# Tuning an antibody Fv against a Sel1 repeat protein

The target is a Sel1 repeat family protein from Avibacterium paragallinarum, possibly a single domain of it.

Target sequence: MVLLSFTVLGATPVFSQLNEDLIEQAILSGGEPLQQAFEAADRGEWHKAAKLFPPLAEQGNVGAQFMLAAMFNEGMGVKQDFQQATKWYAKAAEQGLAEAQFSLANAYHEGKGVKTR

Starting Fv, with VH and VL each numbered sequentially: VH: DVQLQESGPSLVKPSQTLSLTCSVTGDSITSDDWSWIRKFPGNRLEYMGYVDYNGDAYYNPSLKSRISITRDTSKNQYYLDLNSVTTEDTATYYCANLPKDYWGQGTLVTVSA VL: DIVLTQSPATLSVTPGNSVSLSCRASQSVFIFLHWYQQKSHESPRLLIKYVYERPSGIPSRFRGRGRGTRFRLSINSVETEDFGMYFCQQSFRRKYTFGGGTKLEIK

This is the structural model for those sequences.
Amino acid sequence: MVLLSFTVLGATPVFSQLNEDLIEQAILSGGEPLQQAFEAADRGEWHKAAKLFPPLAEQGNVGAQFMLAAMFNEGMGVKQDFQQATKWYAKAAEQGLAEAQFSLANAYHEGKGVKTR
Amino acid sequence: DVQLQESGPSLVKPSQTLSLTCSVTGDSITSDDWSWIRKFPGNRLEYMGYVDYNGDAYYNPSLKSRISITRDTSKNQYYLDLNSVTTEDTATYYCANLPKDYWGQGTLVTVSA
Amino acid sequence: DIVLTQSPATLSVTPGNSVSLSCRASQSVFIFLHWYQQKSHESPRLLIKYVYERPSGIPSRFRGRGRGTRFRLSINSVETEDFGMYFCQQSFRRKYTFGGGTKLEIK
């Protein structure tokens, strides 16, 4: 895929590369509690995941914020709630997580979990 | 402590059903998800599917019309049935639990007239 | 389906040198990407789980990086026991697939 070759001159690819190292370290900072949460999600144990991710997301872990947003967006282990999903996507997007930025943009495009005037 | 062992025929004729058994010792098959994976000549791996802790099966879409994965909890075994095989199904077949990194030794099944 | 494309297909290296293997996903799998090693006549072995985490017993010379759609496995100072096949595998939404593999061989 050559999509990245169409980005604005120098700014987005360079920023994304530097930001990727920081995002990686932020995710790793979650340690064993975050790994347990990922394992629960990976096994489809969504009610367990729903207990494990929120404290990590509240503490600022960008990986946990993204997962919690996805869980609210899809109703996995929690009742589906597009407003909560968008809230957590926004927090992860503010930390530079590209997946969250994409998901937040989709939410605005589709009018899910965002205010309309 | 957990061991997985594949068993079944090493030679199957085209159009027949390939049937394999995985015997699990050291853990109950009702406590986890259990997979079948195959390695083709040329070293490509293909994930075939799994049976979950409830006994429900999930399959690779490319195989969905031909594959069945079932289990027998009283024997602590789970099974692969692959229908209507062709020579392209010649591979080494593994039973596995991917999250825990448990693998059988693999069994080569040759599909040949 | 999520397709994992590994490159290069074959990588020749002299022991002691470092290498990097690529895995690209056709759609985002976030951090649900794992690396397996398979030596001749052996079953696959998990090297890296969730992009970054080495299971117990995996040497620190193996390191994973990436997220989303682009992933790399680095092997610093390749040792003779490292030659064999390397596969990436994704588990996103329990729709498991493997990459096509990279063969690491002695130069």

All structures and binding changes here are computed predictions, not laboratory measurements.

## CDR-H1 and CDR-L1

The first mutant, VH D33S, is predicted to strengthen binding. The aspartate in CDR-H1 has no steady contact with the target, whereas the serine just reaches target R43. Elsewhere, VL Y52 gains packing against target I27. Removing a negative charge may help against such an acidic target, though the contacts alone say little. This mutant becomes the baseline, the best design so far, on which the next replacements are made.

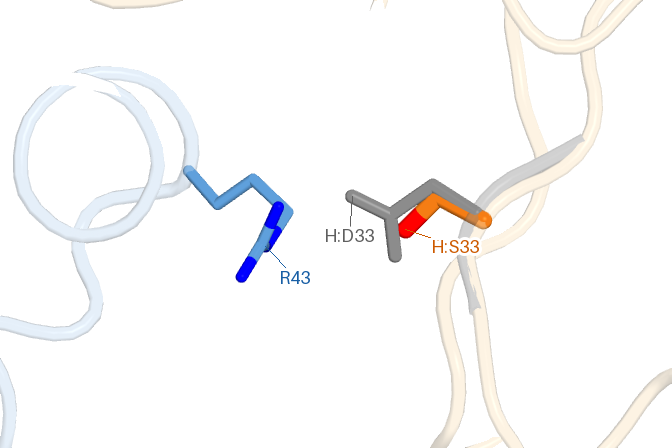
VH D33S beside target R43, with the old binder laid onto the new pose, the old side chain in gray, the new one in orange and target residues in blue. In every panel, a dashed line is a polar contact in that particular model; the text goes by what most predictions agree on, which may be fewer bonds.

With VL F32Y, computed binding goes down sharply. The phenylalanine in CDR-L1 rests against target F38, D42 and M67, and the tyrosine mutant cannot be placed on the target with confidence. The only chemical difference is a hydroxyl group, and the contacts do not explain so large an effect. The baseline stays.

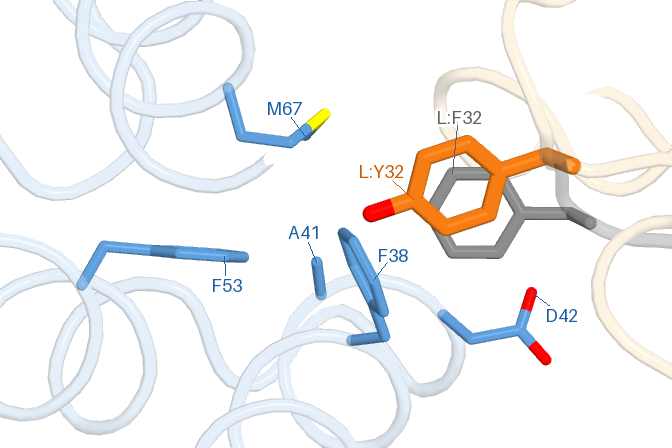
VL F32Y among target F38, A41, D42, F53 and M67.

## CDR-H2 and the aromatic face of VL

Combining VH Y53D with VL I31T ranks far worse, and the mutant is dropped. In the baseline, VH Y53 grazes target E45, while VL I31 packs against target F38. No reliable pose emerges for the mutant. An aspartate could be repelled by target E45, and threonine offers the aromatic ring less nonpolar surface, but either replacement could be responsible.

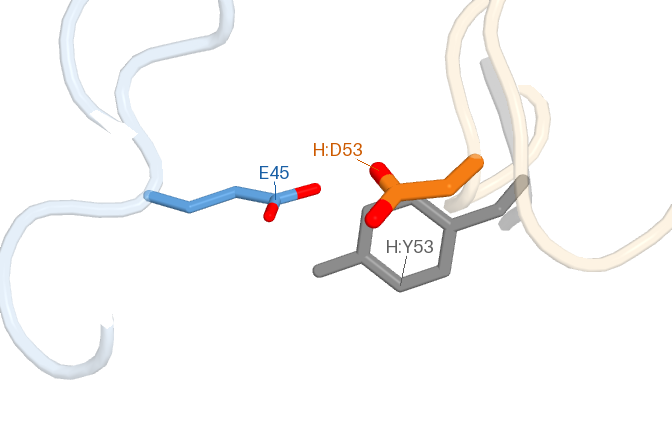
VH Y53D near target E45, with the mutant laid onto the baseline pose.

The mutant carrying VH Y53K, VL I31W and VL R94E is expected to be a much weaker binder. It changes the same two positions along with a CDR-L3 arginine that lightly touches target D42, R43 and G44. Its pose is uncertain, so explanations are inferences. Tryptophan may be too bulky where isoleucine meets target F38, and the glutamate could bring a like charge toward target D42. None of the replacements is kept.

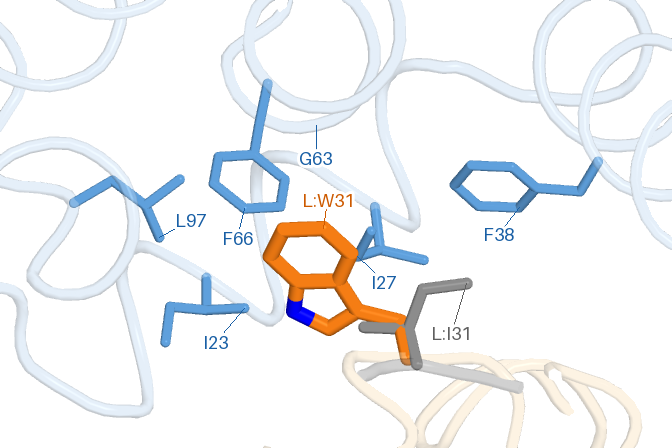
VL I31W with target I23, I27, F38, G63, F66 and L97.

VL F30Y, Y52E and E53S together are predicted to weaken binding greatly. In the baseline, VL F30 lies against target F66, M67 and E99. In CDR-L2, VL Y52 covers target E24, I27 and L28, and VL E53 also meets target L28. The model finds no trustworthy placement for the mutant. A hydroxyl may fit poorly in the largely nonpolar site of VL F30, or the new glutamate may be repelled by target E24. The baseline is unchanged.

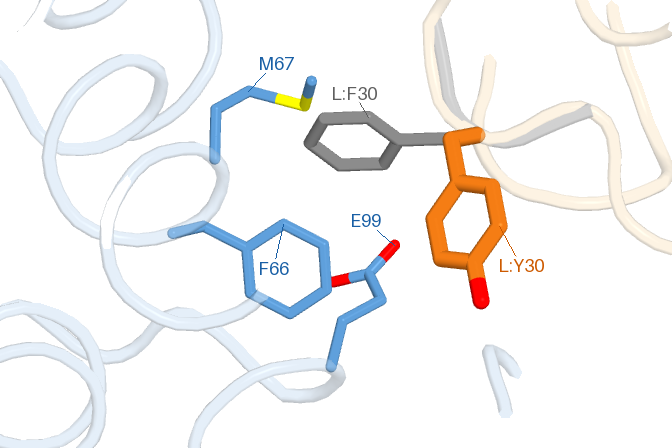
VL F30Y with target F66, M67 and E99, the mutant laid onto the baseline pose.

For VL F32D with VL Y50D, computed binding falls steeply. Both original rings pack against target F38 and D42. VL F32 also reaches target M67, while VL Y50 lies against target E39 and hydrogen bonds to target D42. The mutant has no dependable pose and is discarded. It probably suffers both from lost aromatic packing and from placing carboxylates opposite an acidic patch.

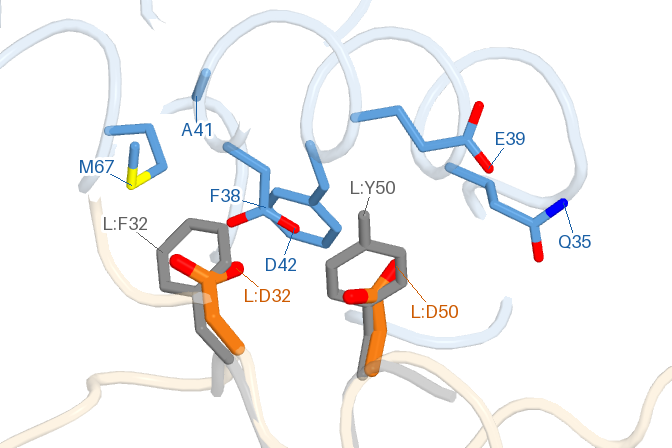
VL Y50D and F32D facing target Q35, F38, E39, A41, D42 and M67, with the mutant laid onto the baseline pose.

VH N54E ranks worse than the baseline and is not retained. Neither the asparagine nor the glutamate in CDR-H2 makes steady contact with the target. VL Y50 loses its packing against target E39, but the contacts show no direct link between that loss and the replacement.

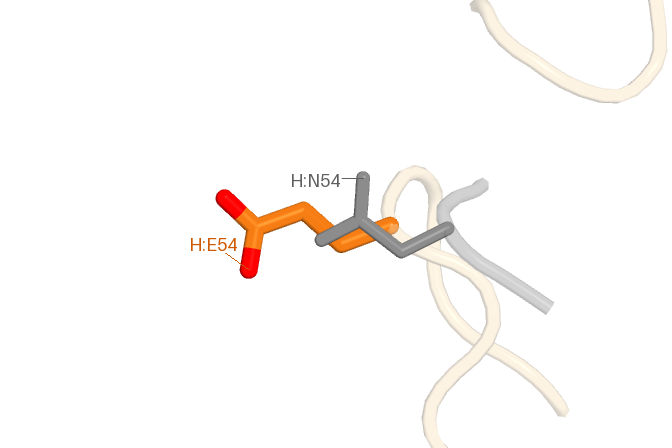
VH N54E, with no target residue close enough to be drawn.

Pairing VH S33V with VL F30L is expected to give a far weaker binder, so the baseline stands. The serine only brushes target R43, while the phenylalanine packs against target F66, M67 and E99. The mutant's position on the target is unresolved. Leucine is hydrophobic but may not cover the surface that a flat ring does, although the valine could also contribute.

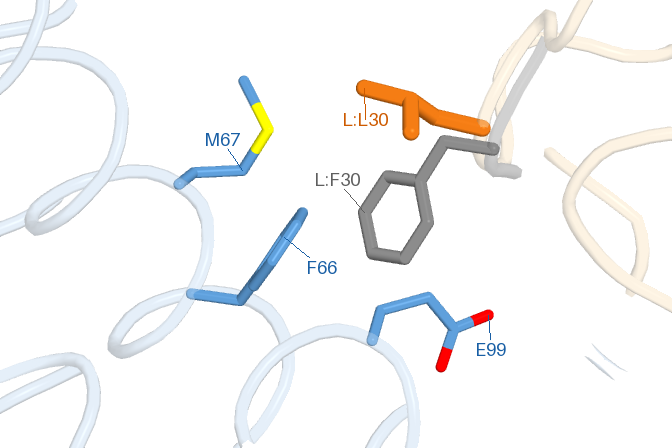
VL F30L with target F66, M67 and E99, the mutant laid onto the baseline pose.

VL Y52F with VL S91G sends computed binding far down, and this mutant is also set aside. VL Y52 packs against target E24, I27 and L28, and VL S91 in CDR-L3 hydrogen bonds to target D42. No convincing pose is found. Phenylalanine preserves the ring, whereas glycine removes the serine hydroxyl and may loosen the loop. That makes VL S91G the likelier cause, though it is not tested alone.

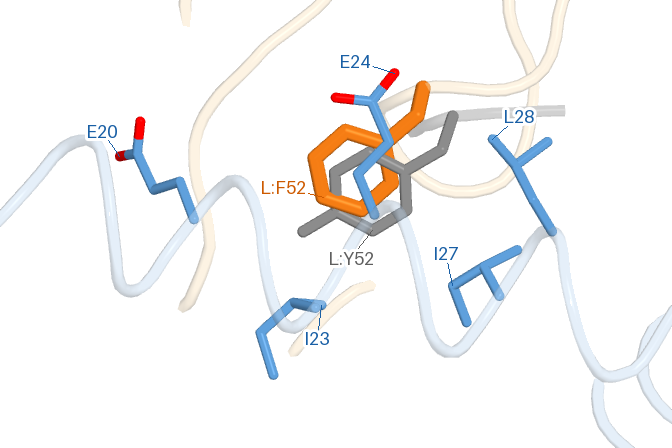
VL Y52F with target E20, I23, E24, I27 and L28.

## CDR-L3 and its neighboring loops

The combination of VH P99G, VL R93M and VL Y96R is predicted to strengthen binding greatly, and it becomes the baseline. VL R93 forms a salt bridge with target E74 in the starting design but has no steady contact after VH D33S. Methionine in its place settles against target W46, A70, M71, E74 and M76, a mostly nonpolar patch suited to a flexible hydrophobic side chain. VL Y96 only skims target D42, whereas the arginine hydrogen bonds to that residue's backbone. In CDR-H3, glycine lightly touches target D42 and R43, where proline has no steady contact.

The pose also shifts. VH S33 gains a hydrogen bond to the backbone of target R43, and VL I31 now packs against target I27. In exchange, VH D32 comes close to the like charge of target E45, VL Y50 loses its hydrogen bond to target D42, and VL R63 loses a salt bridge with target E24. The methionine's packing is a plausible source of the gain, but the credit belongs to the set.

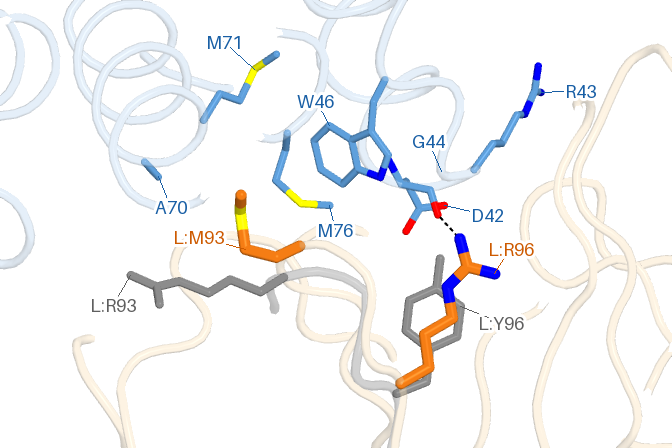
VL R93M and Y96R with target D42, R43, G44, W46, A70, M71 and M76, the old binder laid onto the new pose.

Adding VL E53R and VL R94G makes computed binding go up, and both are carried into the next baseline. The glutamate just reaches target Q35, while the arginine makes light contact with target I27, L28, Q35 and E39. VL R94 packs against target M76, and glycine only grazes target W46 and M76. Framework residue VL K49 also gains a salt bridge with target D42. Turning a negative charge positive near target E39 may explain the improvement, though the glycine's share is unknown.

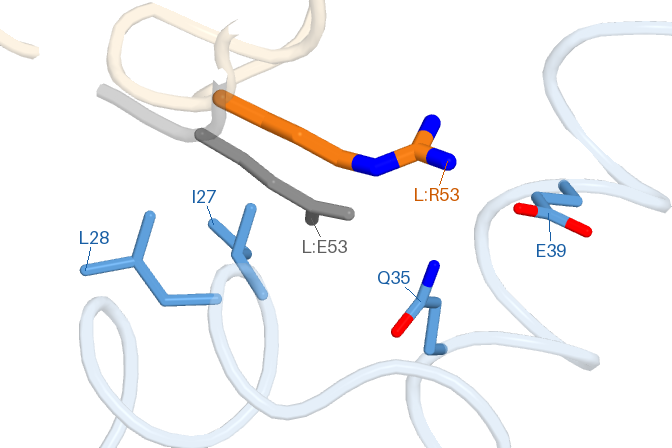
VL E53R with target I27, L28, Q35 and E39.

VH D52T with VL K95R ranks about level with the baseline, which is kept. Neither original residue makes steady target contact. The threonine brushes target G44, and the arginine forms a salt bridge with target E74. Exposed ion pairs compete with water, which may be why this one brings no clear predicted benefit.

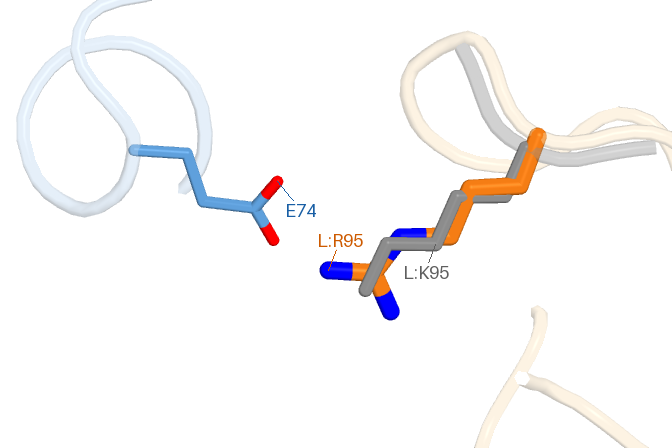
VL K95R with target E74.

## The CDR-L1 rings and surrounding positions

VH N54E and VL F32Y, now combined on the current baseline, leave computed binding essentially unchanged. The glutamate just touches target H47, where asparagine has no steady contact. The tyrosine keeps the packing against target F38, D42 and M67, gives up target A41, and hydrogen bonds to the backbone of target F38. VL Y50 regains its hydrogen bond to target D42 as VL H34 loses its own. VL R67 picks up packing on target L97, while VH D32 loses packing on target R43.

The baseline stays. Each replacement ranked worse alone on the earlier baseline, so their effects appear to depend on context, perhaps on the shifted pose.

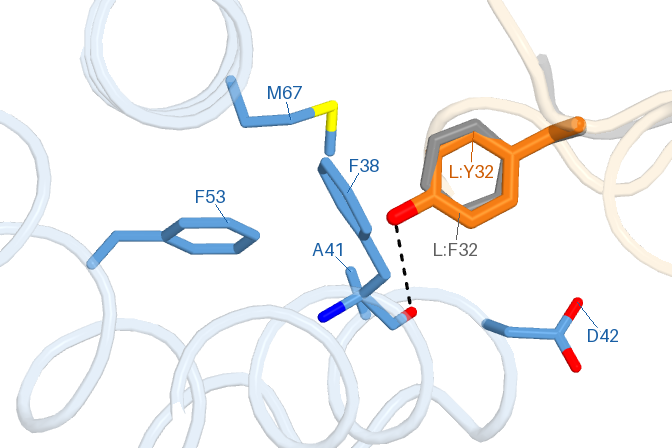
VL F32Y with target F38, A41, D42, F53 and M67.

The mutant with VH S31G, VL F30L and VL Y52H is expected to be a far weaker binder and is dropped. In this baseline, VL F30 nestles among target I23, F38, G63, F66, M67, L97 and E99, but leucine retains only target M67. Histidine merely grazes target E24 and L28, in place of the tyrosine's packing across target E24, I27 and L28. The glycine gives up a faint contact with target E45, and VH D32 again stops packing on target R43. New packing between VL S28 and target E99 does not compensate. The poorly filled pocket around VL position 30 is the most likely cause, although no mutant isolates it.

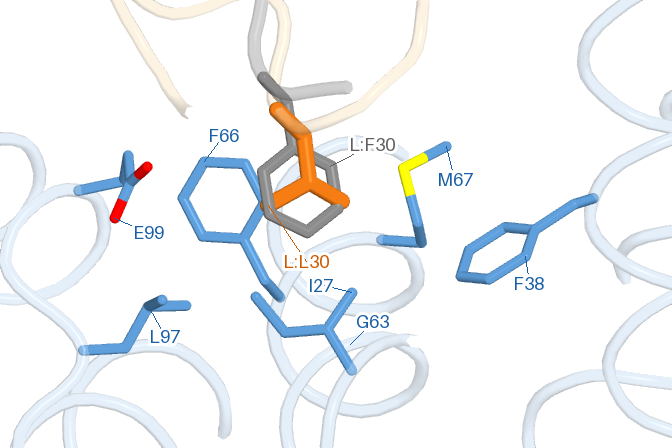
VL F30L with target I27, F38, G63, F66, M67, L97 and E99.

VH Y53S, VL F32Y and VL K95R together are predicted to bind about as well as the baseline, and are not adopted. Serine abandons the packing of VH Y53 against target E45 and H47. VL Y32 again trades target A41 for a hydrogen bond to the backbone of target F38. This time VL R95 makes no steady contact, like the lysine it replaces, which suggests that its earlier salt bridge is marginal.

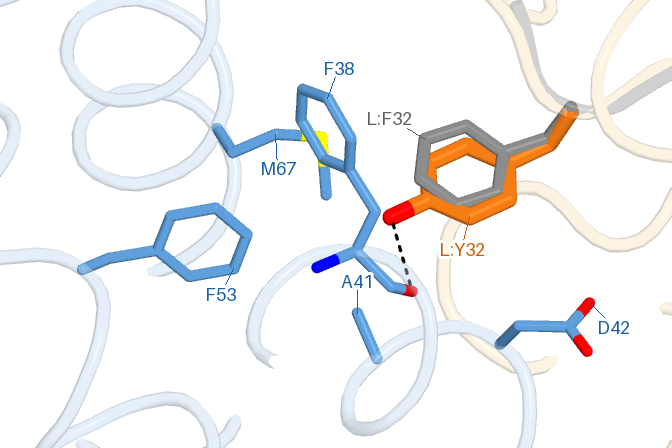
VL F32Y beside target F38, A41, D42, F53 and M67.

Computed binding holds steady with VH D52T and VL F32Y. Neither residue at VH position 52 engages the target steadily, and the tyrosine repeats its packing and backbone hydrogen bond. VL Y50 takes over from VL H34 in hydrogen bonding to target D42, and VL R67 gains packing against target I23. The contacts seem to be exchanged with little net effect, and the baseline remains.

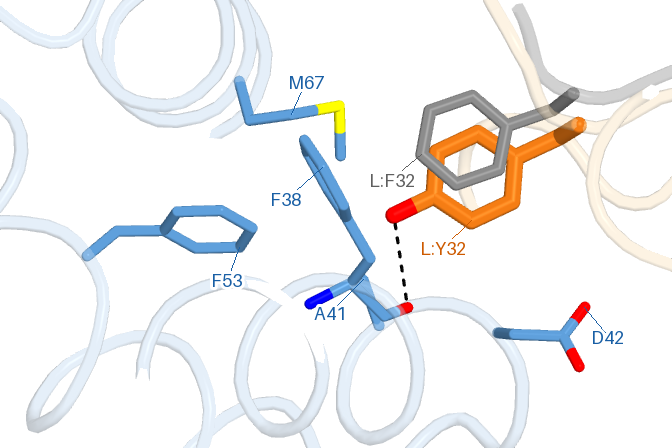
VL F32Y surrounded by target F38, A41, D42, F53 and M67.

VH I29V, VL F32Y and VL Y52S also rank about the same, leaving the baseline in place. VH position 29 has no steady target contact with either residue, and VL Y32 behaves as before. Serine loses all the packing of VL Y52 against target E24, I27 and L28, and VH Y53 no longer packs on target H47. Meanwhile VL R53 gains a hydrogen bond to target Q35, and VL Y50 again displaces VL H34 as a partner of target D42. The ring of VL Y52 thus appears dispensable in this setting, which points further toward VL F30L as the cause when it was combined with VL Y52H and VH S31G.

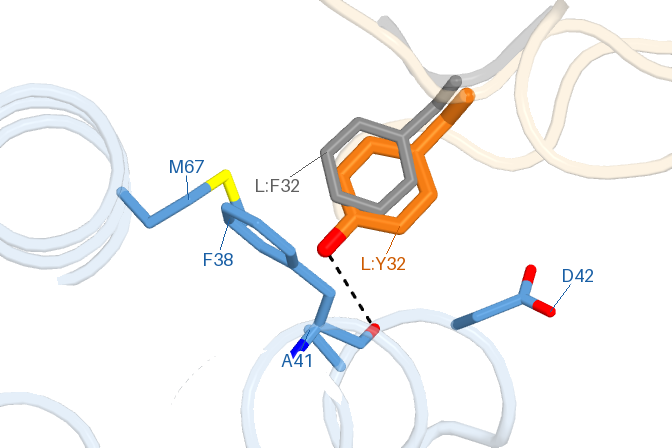
VL F32Y with target F38, A41, D42 and M67.

## The complete interface

The best design carries VH D33S and P99G together with VL E53R, R93M, R94G and Y96R. It ranks far better than the starting Fv, and its interface is predicted with confidence.

Final Fv: VH: DVQLQESGPSLVKPSQTLSLTCSVTGDSITSDSWSWIRKFPGNRLEYMGYVDYNGDAYYNPSLKSRISITRDTSKNQYYLDLNSVTTEDTATYYCANLGKDYWGQGTLVTVSA VL: DIVLTQSPATLSVTPGNSVSLSCRASQSVFIFLHWYQQKSHESPRLLIKYVYRRPSGIPSRFRGRGRGTRFRLSINSVETEDFGMYFCQQSFMGKRTFGGGTKLEIK

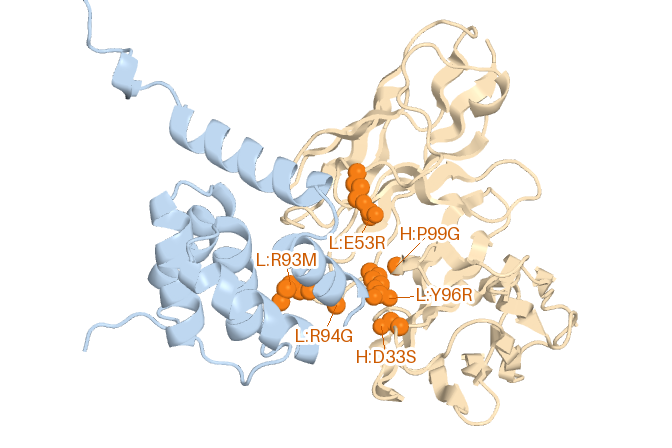
The whole final complex, with the target in pale blue, the binder in pale orange and side chains that differ from the start as orange spheres.

The predictions favor an interface carried mainly by VL, with hydrophobic side chains over the nonpolar surface around target F38, F66 and M67. Phenylalanine is favored at VL position 30 and isoleucine at 31, since every mutant that changes either ranks far worse, though always alongside other replacements. Aromatic rings suit VL positions 32 and 50. Phenylalanine is the safer choice at 32, where tyrosine is tolerated only on the later baseline. Methionine at VL position 93 extends the packing to target W46, M71 and M76.

Around this core, the predictions favor hydrogen bond donors and positive charges facing the target's acidic residues. VL H34, K49, S91 and R96 converge on target D42, VL R67 pairs with target E20 and E99, and VL R53 sits near target E39. On the VH side, D32 forms a salt bridge with target R43, and a small neutral serine at position 33 bonds to that residue's backbone. VL position 52 and VH positions 52 to 54 appear more forgiving in the final pose. The main things to avoid are shrinking VL F30, stripping the rings that face target F38, and placing new carboxylates opposite target E24, E39, D42 or E45.